# A nanobody against a molybdopterin synthase sulfur carrier

The target was the sulfur carrier subunit of molybdopterin synthase from Chloroflexota, a small protein of the molybdenum cofactor pathway. The site comprised a short helix near the N terminus, a second stretch of helices joined by a loop, and part of the C-terminal tail.

Target sequence: MVTVYIPAALRKFSGDREKVDLELAGGGSLRRVIDLLEKECPGIKEPLMFEGGIHPSIAVFINDVQAAAGIIEQVPEDATVRLLPAMGGGALQGSAPRRSPREAPAT

Starting nanobody: QVQLVESGGGSVQAGGSLRLSCAASGYTSSIIVIAWFRQAPGKGDERVAVISTRSGATNYADSVKGRFTISQDNAKNTVYLQMNSLKPEDTALYYCASVSRRSAFGGYANWGQGTQVTVSS

A model of the two together, with the target as the first chain:
Amino acid sequence: MVTVYIPAALRKFSGDREKVDLELAGGGSLRRVIDLLEKECPGIKEPLMFEGGIHPSIAVFINDVQAAAGIIEQVPEDATVRLLPAMGGGALQGSAPRRSPREAPAT
Amino acid sequence: QVQLVESGGGSVQAGGSLRLSCAASGYTSSIIVIAWFRQAPGKGDERVAVISTRSGATNYADSVKGRFTISQDNAKNTVYLQMNSLKPEDTALYYCASVSRRSAFGGYANWGQGTQVTVSS
Repeated sequence: MVTVYIPAALRKFSGDREKVDLELAGGGSLRRVIDLLEKECPGIKEPLMFEGGIHPSIAVFINDVQAAAGIIEQVPEDATVRLLPAMGGGALQGSAPRRSPREAPAT
Repeated sequence: QVQLVESGGGSVQAGGSLRLSCAASGYTSSIIVIAWFRQAPGKGDERVAVISTRSGATNYADSVKGRFTISQDNAKNTVYLQMNSLKPEDTALYYCASVSRRSAFGGYANWGQGTQVTVSS
């Protein structure tokens, strides 16, 4: 089981879960992990990807080592994957503010 | 820019079924997710179902899994929540919310006003 830690900004897609467990028999690519993550957390793939690669605002760590190869990076079947704001990448372009009091919080 | 309108709520006896609709209008091509939430009297909100309009992936709260089905009809810009085997604890205001591509790192961008579902024993 690969464990993926979800950054707070994306927890609306996981239903407020801080982490999710994914079945990755024999390991696989980070692309495969993101596809499995989309099945578990509908809609999360779109903000993680940019022009066929990992969105520049997201840093990915696999077992505490930053994934330098992008979506082709190999992920062991028992890995911990962390999706974090990229340091030097700056804040994401414009975050949506919370809506009016009649809005239901998602995460 | 995007407006969401729910319909299909009403009163039903336990064991019954209802189908809710969430009709989207405006700049609907920006939508990547539609989710159904419910708020029971005196309780917080619960996300009961979610669908990615891109991949078609779905997820359900444990409390409704196996009883509720979310689906989409992209030609009508409408997402449905089929609710079967309804229980009194399903009584709530049901509303849909959307995530747009631009707001993916923020909150839900648009919220509907809701449709009441009441399940009597």

Both chains are numbered sequentially, without an antibody numbering scheme. No binding was measured; every structure and outcome here came from computational prediction.

At the start, the nanobody's CDR1 lay against target F13 and E46, CDR2 covered target E38 to P42, and CDR3 met target A9, L10, K12, F13 and P47. Mutated residues below always belong to the nanobody, and their partners to the target.

## CDR2 and its neighbors

Round 1 combined I34M, S55G and A57S. I34 had no regular partner, S55 hydrogen-bonded to E38, and A57 rested on P42. The variant was a poorer predicted binder than the start and could not be placed reliably. Losing the S55 hydroxyl may have mattered, but the mutations were not separated.

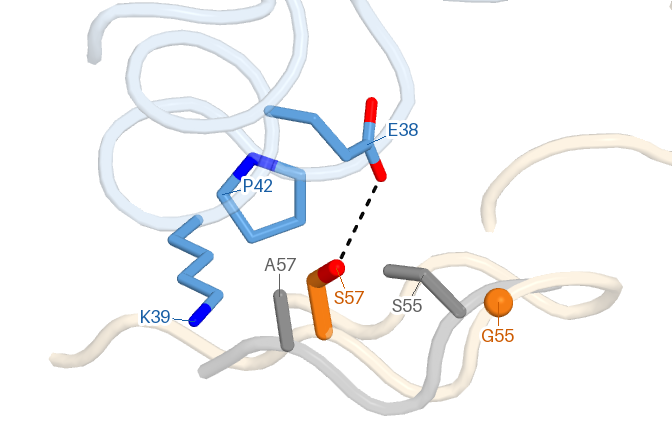
A57S and S55G near target E38, K39 and P42, with old side chains in gray, new ones in orange and target residues in blue. Each close-up shows one of several predicted models, with close polar atoms joined by dashes; the description keeps to bonds found in a majority of the models.

Round 2 tested T58E, at a residue that only grazed K39 and P42. Predicted affinity was higher, and this became the running best. The glutamate was just as peripheral, so contacts did not explain the gain, although attraction to K39 was conceivable.

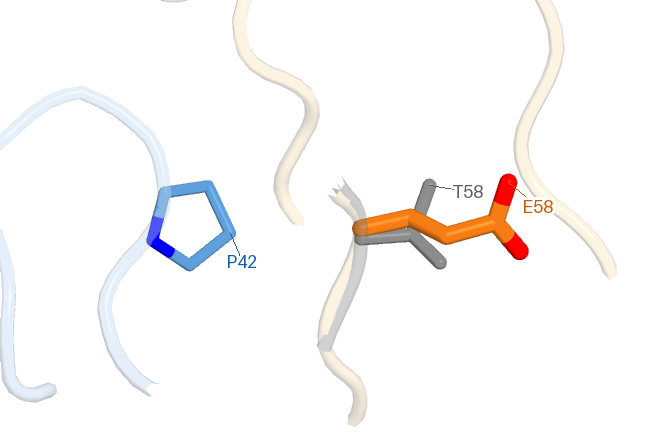
T58E beside target P42.

Round 3 brought V50D, V99F and G106D. V50 lay against P42, V99 against K12 and F13, and the G106 backbone hydrogen-bonded to K12. Together they were predicted to destabilize the complex severely, and no dependable binding mode remained. Charge against proline, crowding near F13 or lost glycine flexibility could each have contributed.

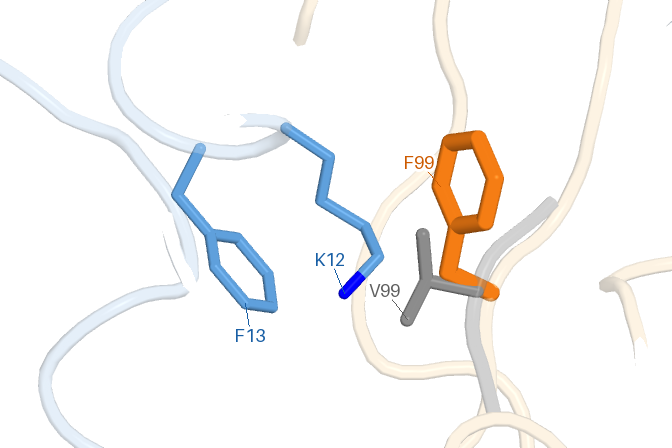
V99F laid onto the earlier design's pose, with target K12 and F13.

Round 4 paired N59R with R102I. N59 hydrogen-bonded to the E40 backbone and touched P42, while R102 had no lasting contact. The pair was expected to hurt. The new arginine kept both interactions and added a salt bridge to E40, but it also approached the positive R17, which may have offset that benefit. I102 found no partner.

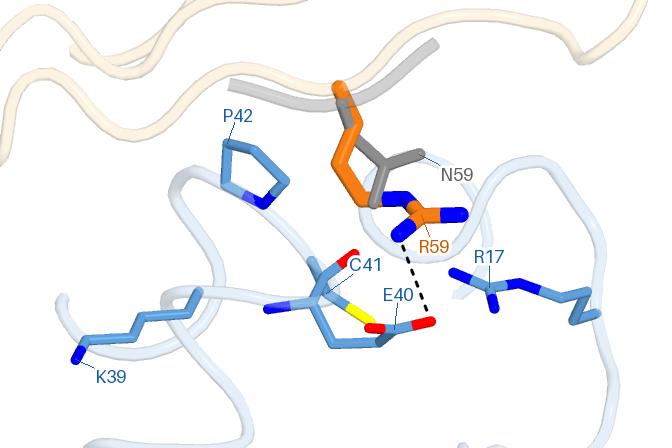
N59R among target R17, K39, E40 and P42.

Round 5 changed the same two residues through N59F and R102T. Predicted affinity was lower than for the running best. F59 still met P42 but lost the hydrogen bond, and T102 made no steady contact. A compact, neutral donor seemed to suit position 59, though both rounds also removed R102.

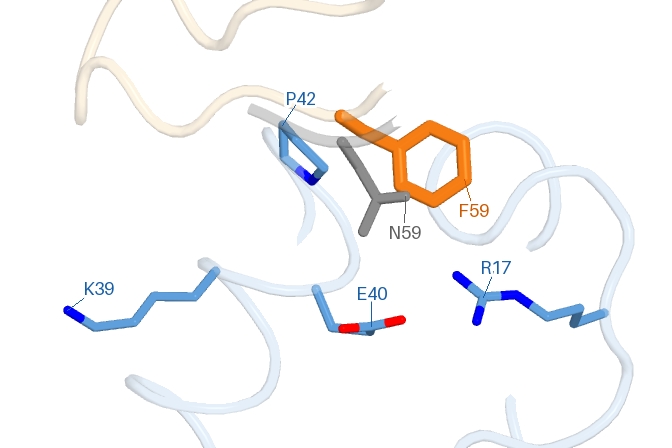
N59F with target R17, K39, E40 and P42.

## The contacts around K12 and P42

Round 6 made the single mutation A104N. This CDR3 alanine nestled against F13 and P47, with its backbone hydrogen-bonded to K12. The result was a far poorer predicted binder, with no trustworthy placement. The snug, nonpolar space probably could not accommodate a larger, polar amide.

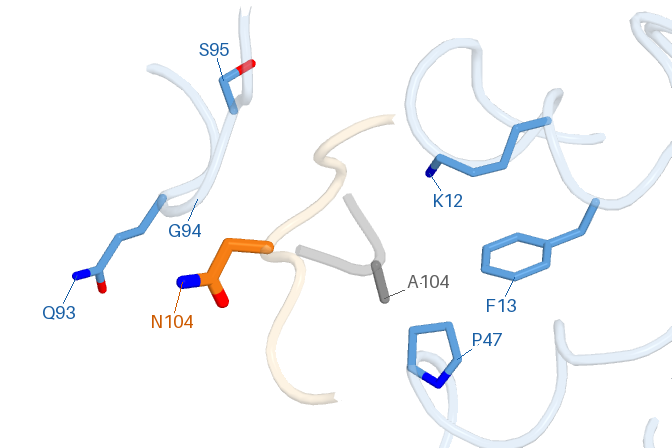
A104N superimposed on the earlier design's pose, near target K12, F13 and P47.

Round 7 introduced A57Y and E58S. In the running best, A57 touched E38 and P42, and E58 brushed K39 and P42. These mutations were predicted to stabilize the complex, and both were carried forward. Y57 extended across E38, K39 and P42, while S58 stayed marginal. The ring's broader coverage was a plausible cause, since aromatics sit well against proline and the aliphatic parts of charged side chains.

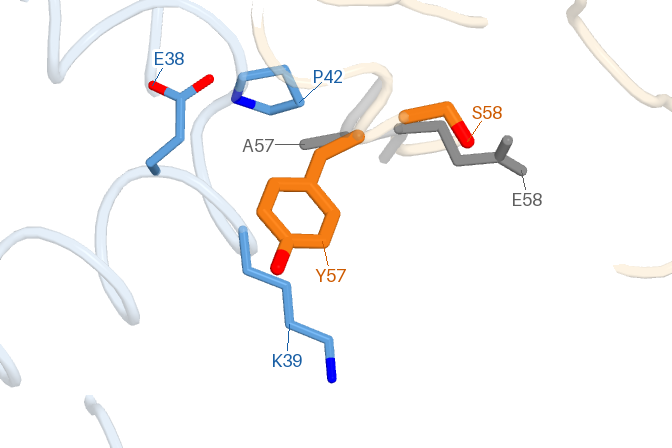
A57Y and E58S beside target E38, K39 and P42.

## The hydrophobic contacts of CDR3 and CDR1

In round 8, F105H replaced a ring surrounded by target A9, L10, P47, I58 and L92. Predicted affinity was much lower, and the model could not settle on a complex. Histidine is also aromatic, but it was likely too polar for this greasy pocket.

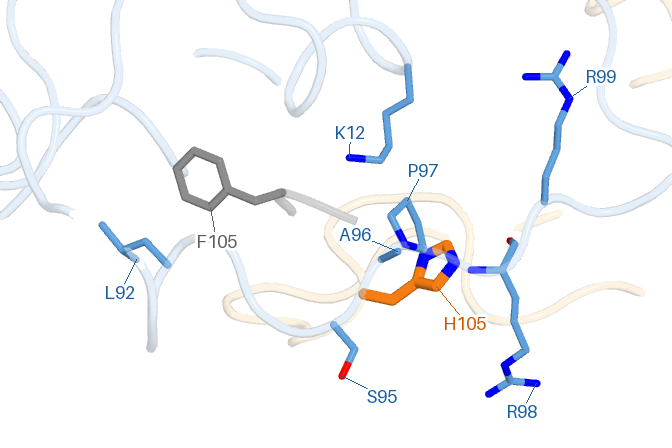
F105H laid onto the earlier design's pose, near target K12, L92 and tail residues S95 to R99.

Round 9 combined Y57R, R101F and F105E. Y57 covered E38, K39 and P42, R101 leaned on E46, and F105 filled its pocket. The set was expected to hurt badly and gave no reliable pose. Burying a carboxylate at 105 was a likely problem, consistent with round 8, though the other mutations may have added to it.

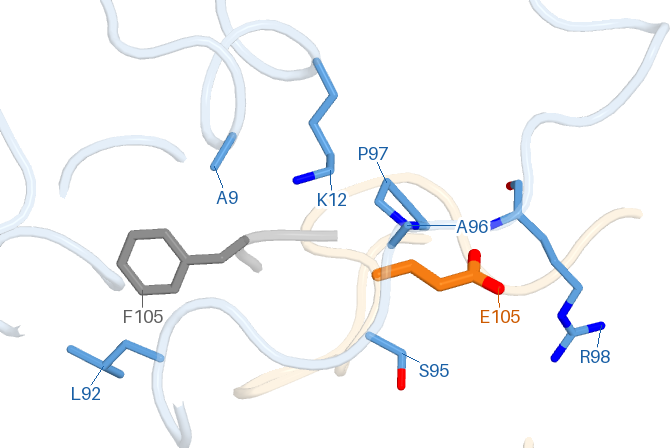
F105E overlaid on the earlier design's pose, near target A9, K12 and L92.

Round 10 moved to CDR1 with I32E, where the isoleucine touched F13 and E46. This alone was predicted to destabilize the complex greatly, leaving the nanobody's position uncertain. Glutamate would have given up nonpolar contact with F13 and put a negative charge beside E46.

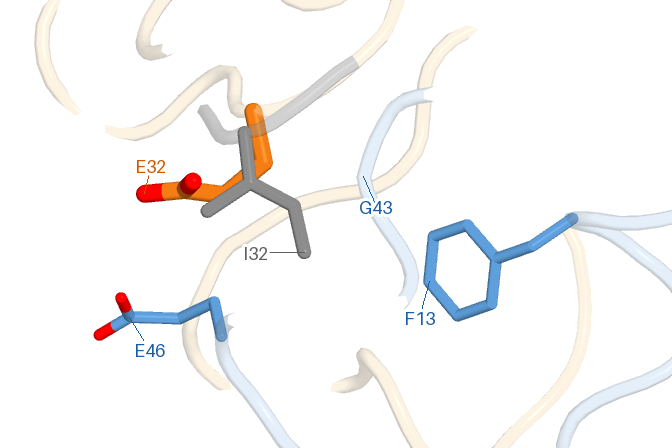
I32E with target F13, G43 and E46.

## The CDR3 rim

Round 11 tried G107D at a glycine that skimmed K12 and P97. Predicted affinity was essentially unchanged, and the running best stayed. The aspartate also came within reach of R98 and R99, but only lightly, perhaps too loosely for the opposite charges to count.

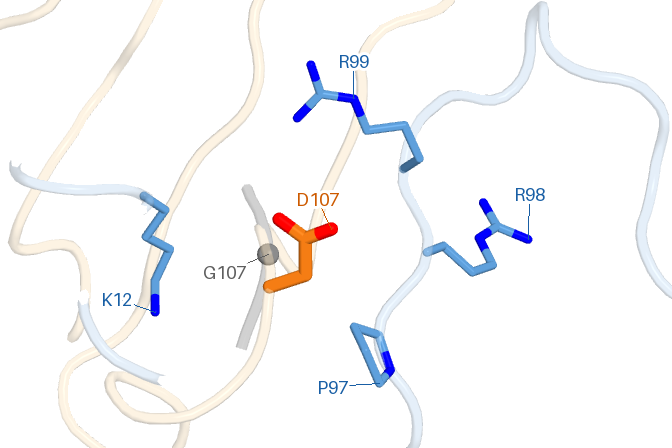
G107D near target K12, P97, R98 and R99.

Round 12 tested S58T, R101P and A109E. S58 was at the fringe of K39 and P42, R101 contacted E46, and A109 had no regular partner. The variant was neither a better nor a poorer predicted binder, and it was not kept. T58 remained peripheral, E109 found no partner, and P101 hardly reached E46. The pose shifted and nanobody S103 gained a backbone hydrogen bond to K12, which may have compensated.

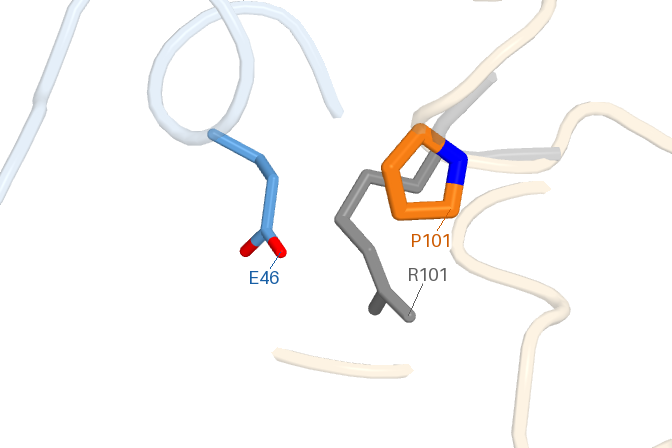
R101P beside target E46.

## The aromatic contacts and the F13 patch

Round 13 made Y57S alone, replacing the ring that spanned E38, K39 and P42. Predicted affinity was lower. Serine reached only P42, which supported the idea that tyrosine's coverage had helped in round 7.

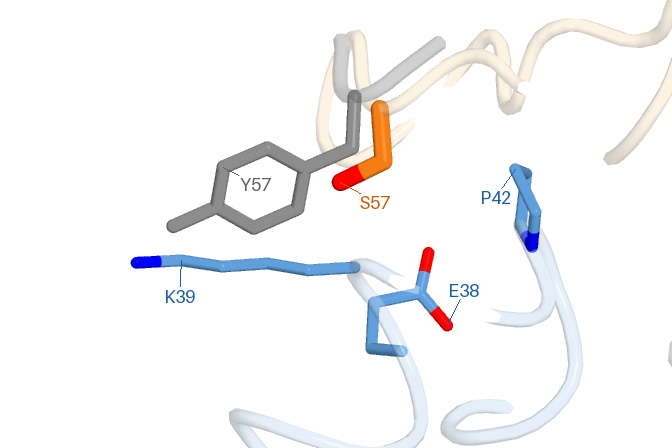
Y57S with target E38, K39 and P42.

Round 14 paired Y57F with Y108F. Y57 lay across the same patch, and Y108 rested against K12. The double mutant was a much poorer predicted binder. Both phenylalanines kept those contacts, so the loss was poorly explained, though one or both hydroxyls may have mattered. Nanobody D45 came near the like-charged target E103, a possible minor cost.

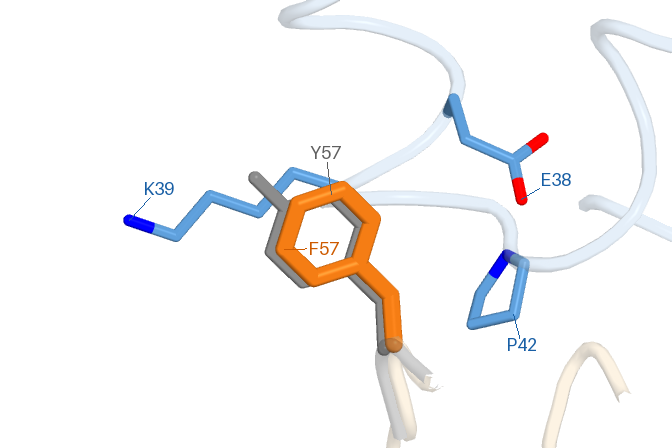
Y57F against target E38, K39 and P42.

Round 15 brought V33L, I34M and S100T. V33 touched F13, while I34 and S100 had no consistent target contact. The combination was expected to help and became the running best. L33 reached both F13 and P42, whereas M34 and T100 stayed off the target. Bridging those two rings was an appealing explanation, but leucine was never tested alone.

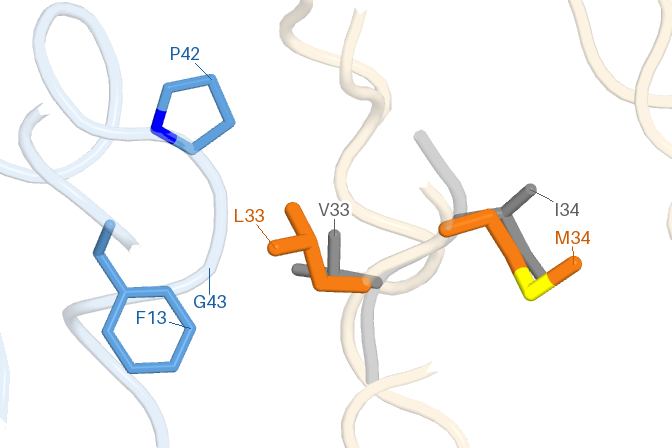
V33L and I34M near target F13, P42 and G43.

Round 16 tested L33I and Y108N. L33 linked F13 and P42, and Y108 now only brushed K12, P97 and R98. Predicted affinity was far lower, and no convincing pose emerged. Isoleucine's different branching may have fitted badly, or the tyrosine may have supported the shape of CDR3.

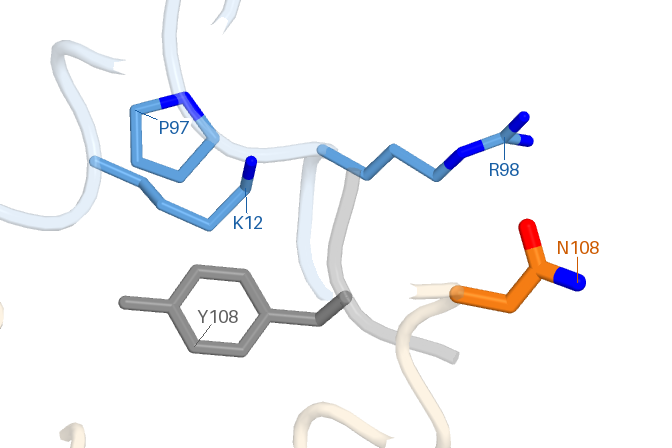
Y108N laid onto the earlier design's pose, near target K12, P97 and R98.

## The interface as a whole

The overall best came from round 15 and differed from the start by V33L, I34M, A57Y, T58S and S100T. It was a far better predicted binder than the start, with an interface modelled at moderate confidence.

Final nanobody: QVQLVESGGGSVQAGGSLRLSCAASGYTSSIILMAWFRQAPGKGDERVAVISTRSGYSNYADSVKGRFTISQDNAKNTVYLQMNSLKPEDTALYYCASVTRRSAFGGYANWGQGTQVTVSS

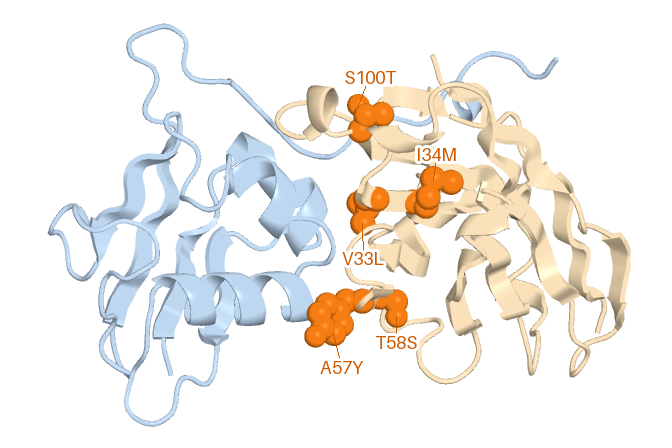
The final complex, with the target in pale blue, the nanobody in pale orange and side chains that differ from the start as orange spheres.

The predictions favored a nonpolar core. It consisted of phenylalanine at nanobody position 105 for the pocket lined by target A9, L10, P47, I58 and L92, a small alanine at 104, and aliphatic I32, L33 and V99 around target F13. Single polar substitutions at 32, 104 and 105 each carried a large predicted cost, making these the clearest changes to avoid.

Over target E38 to P42, the predictions favored tyrosine at 57. The best design also kept compact hydrogen-bonding residues there, S52, S55 and N59, and held target K12 through the backbone of A104 and G106. Keeping Y108 looked prudent, although it was only ever changed alongside another residue.

Added charge was an unreliable route to higher predicted affinity: glutamate helped at 58, aspartate at 107 made no clear difference, and a variant with a new salt bridge at 59 fared worse. Above all, the predictions favored close nonpolar fit around target F13, P42 and P47, with polar groups kept to the rim.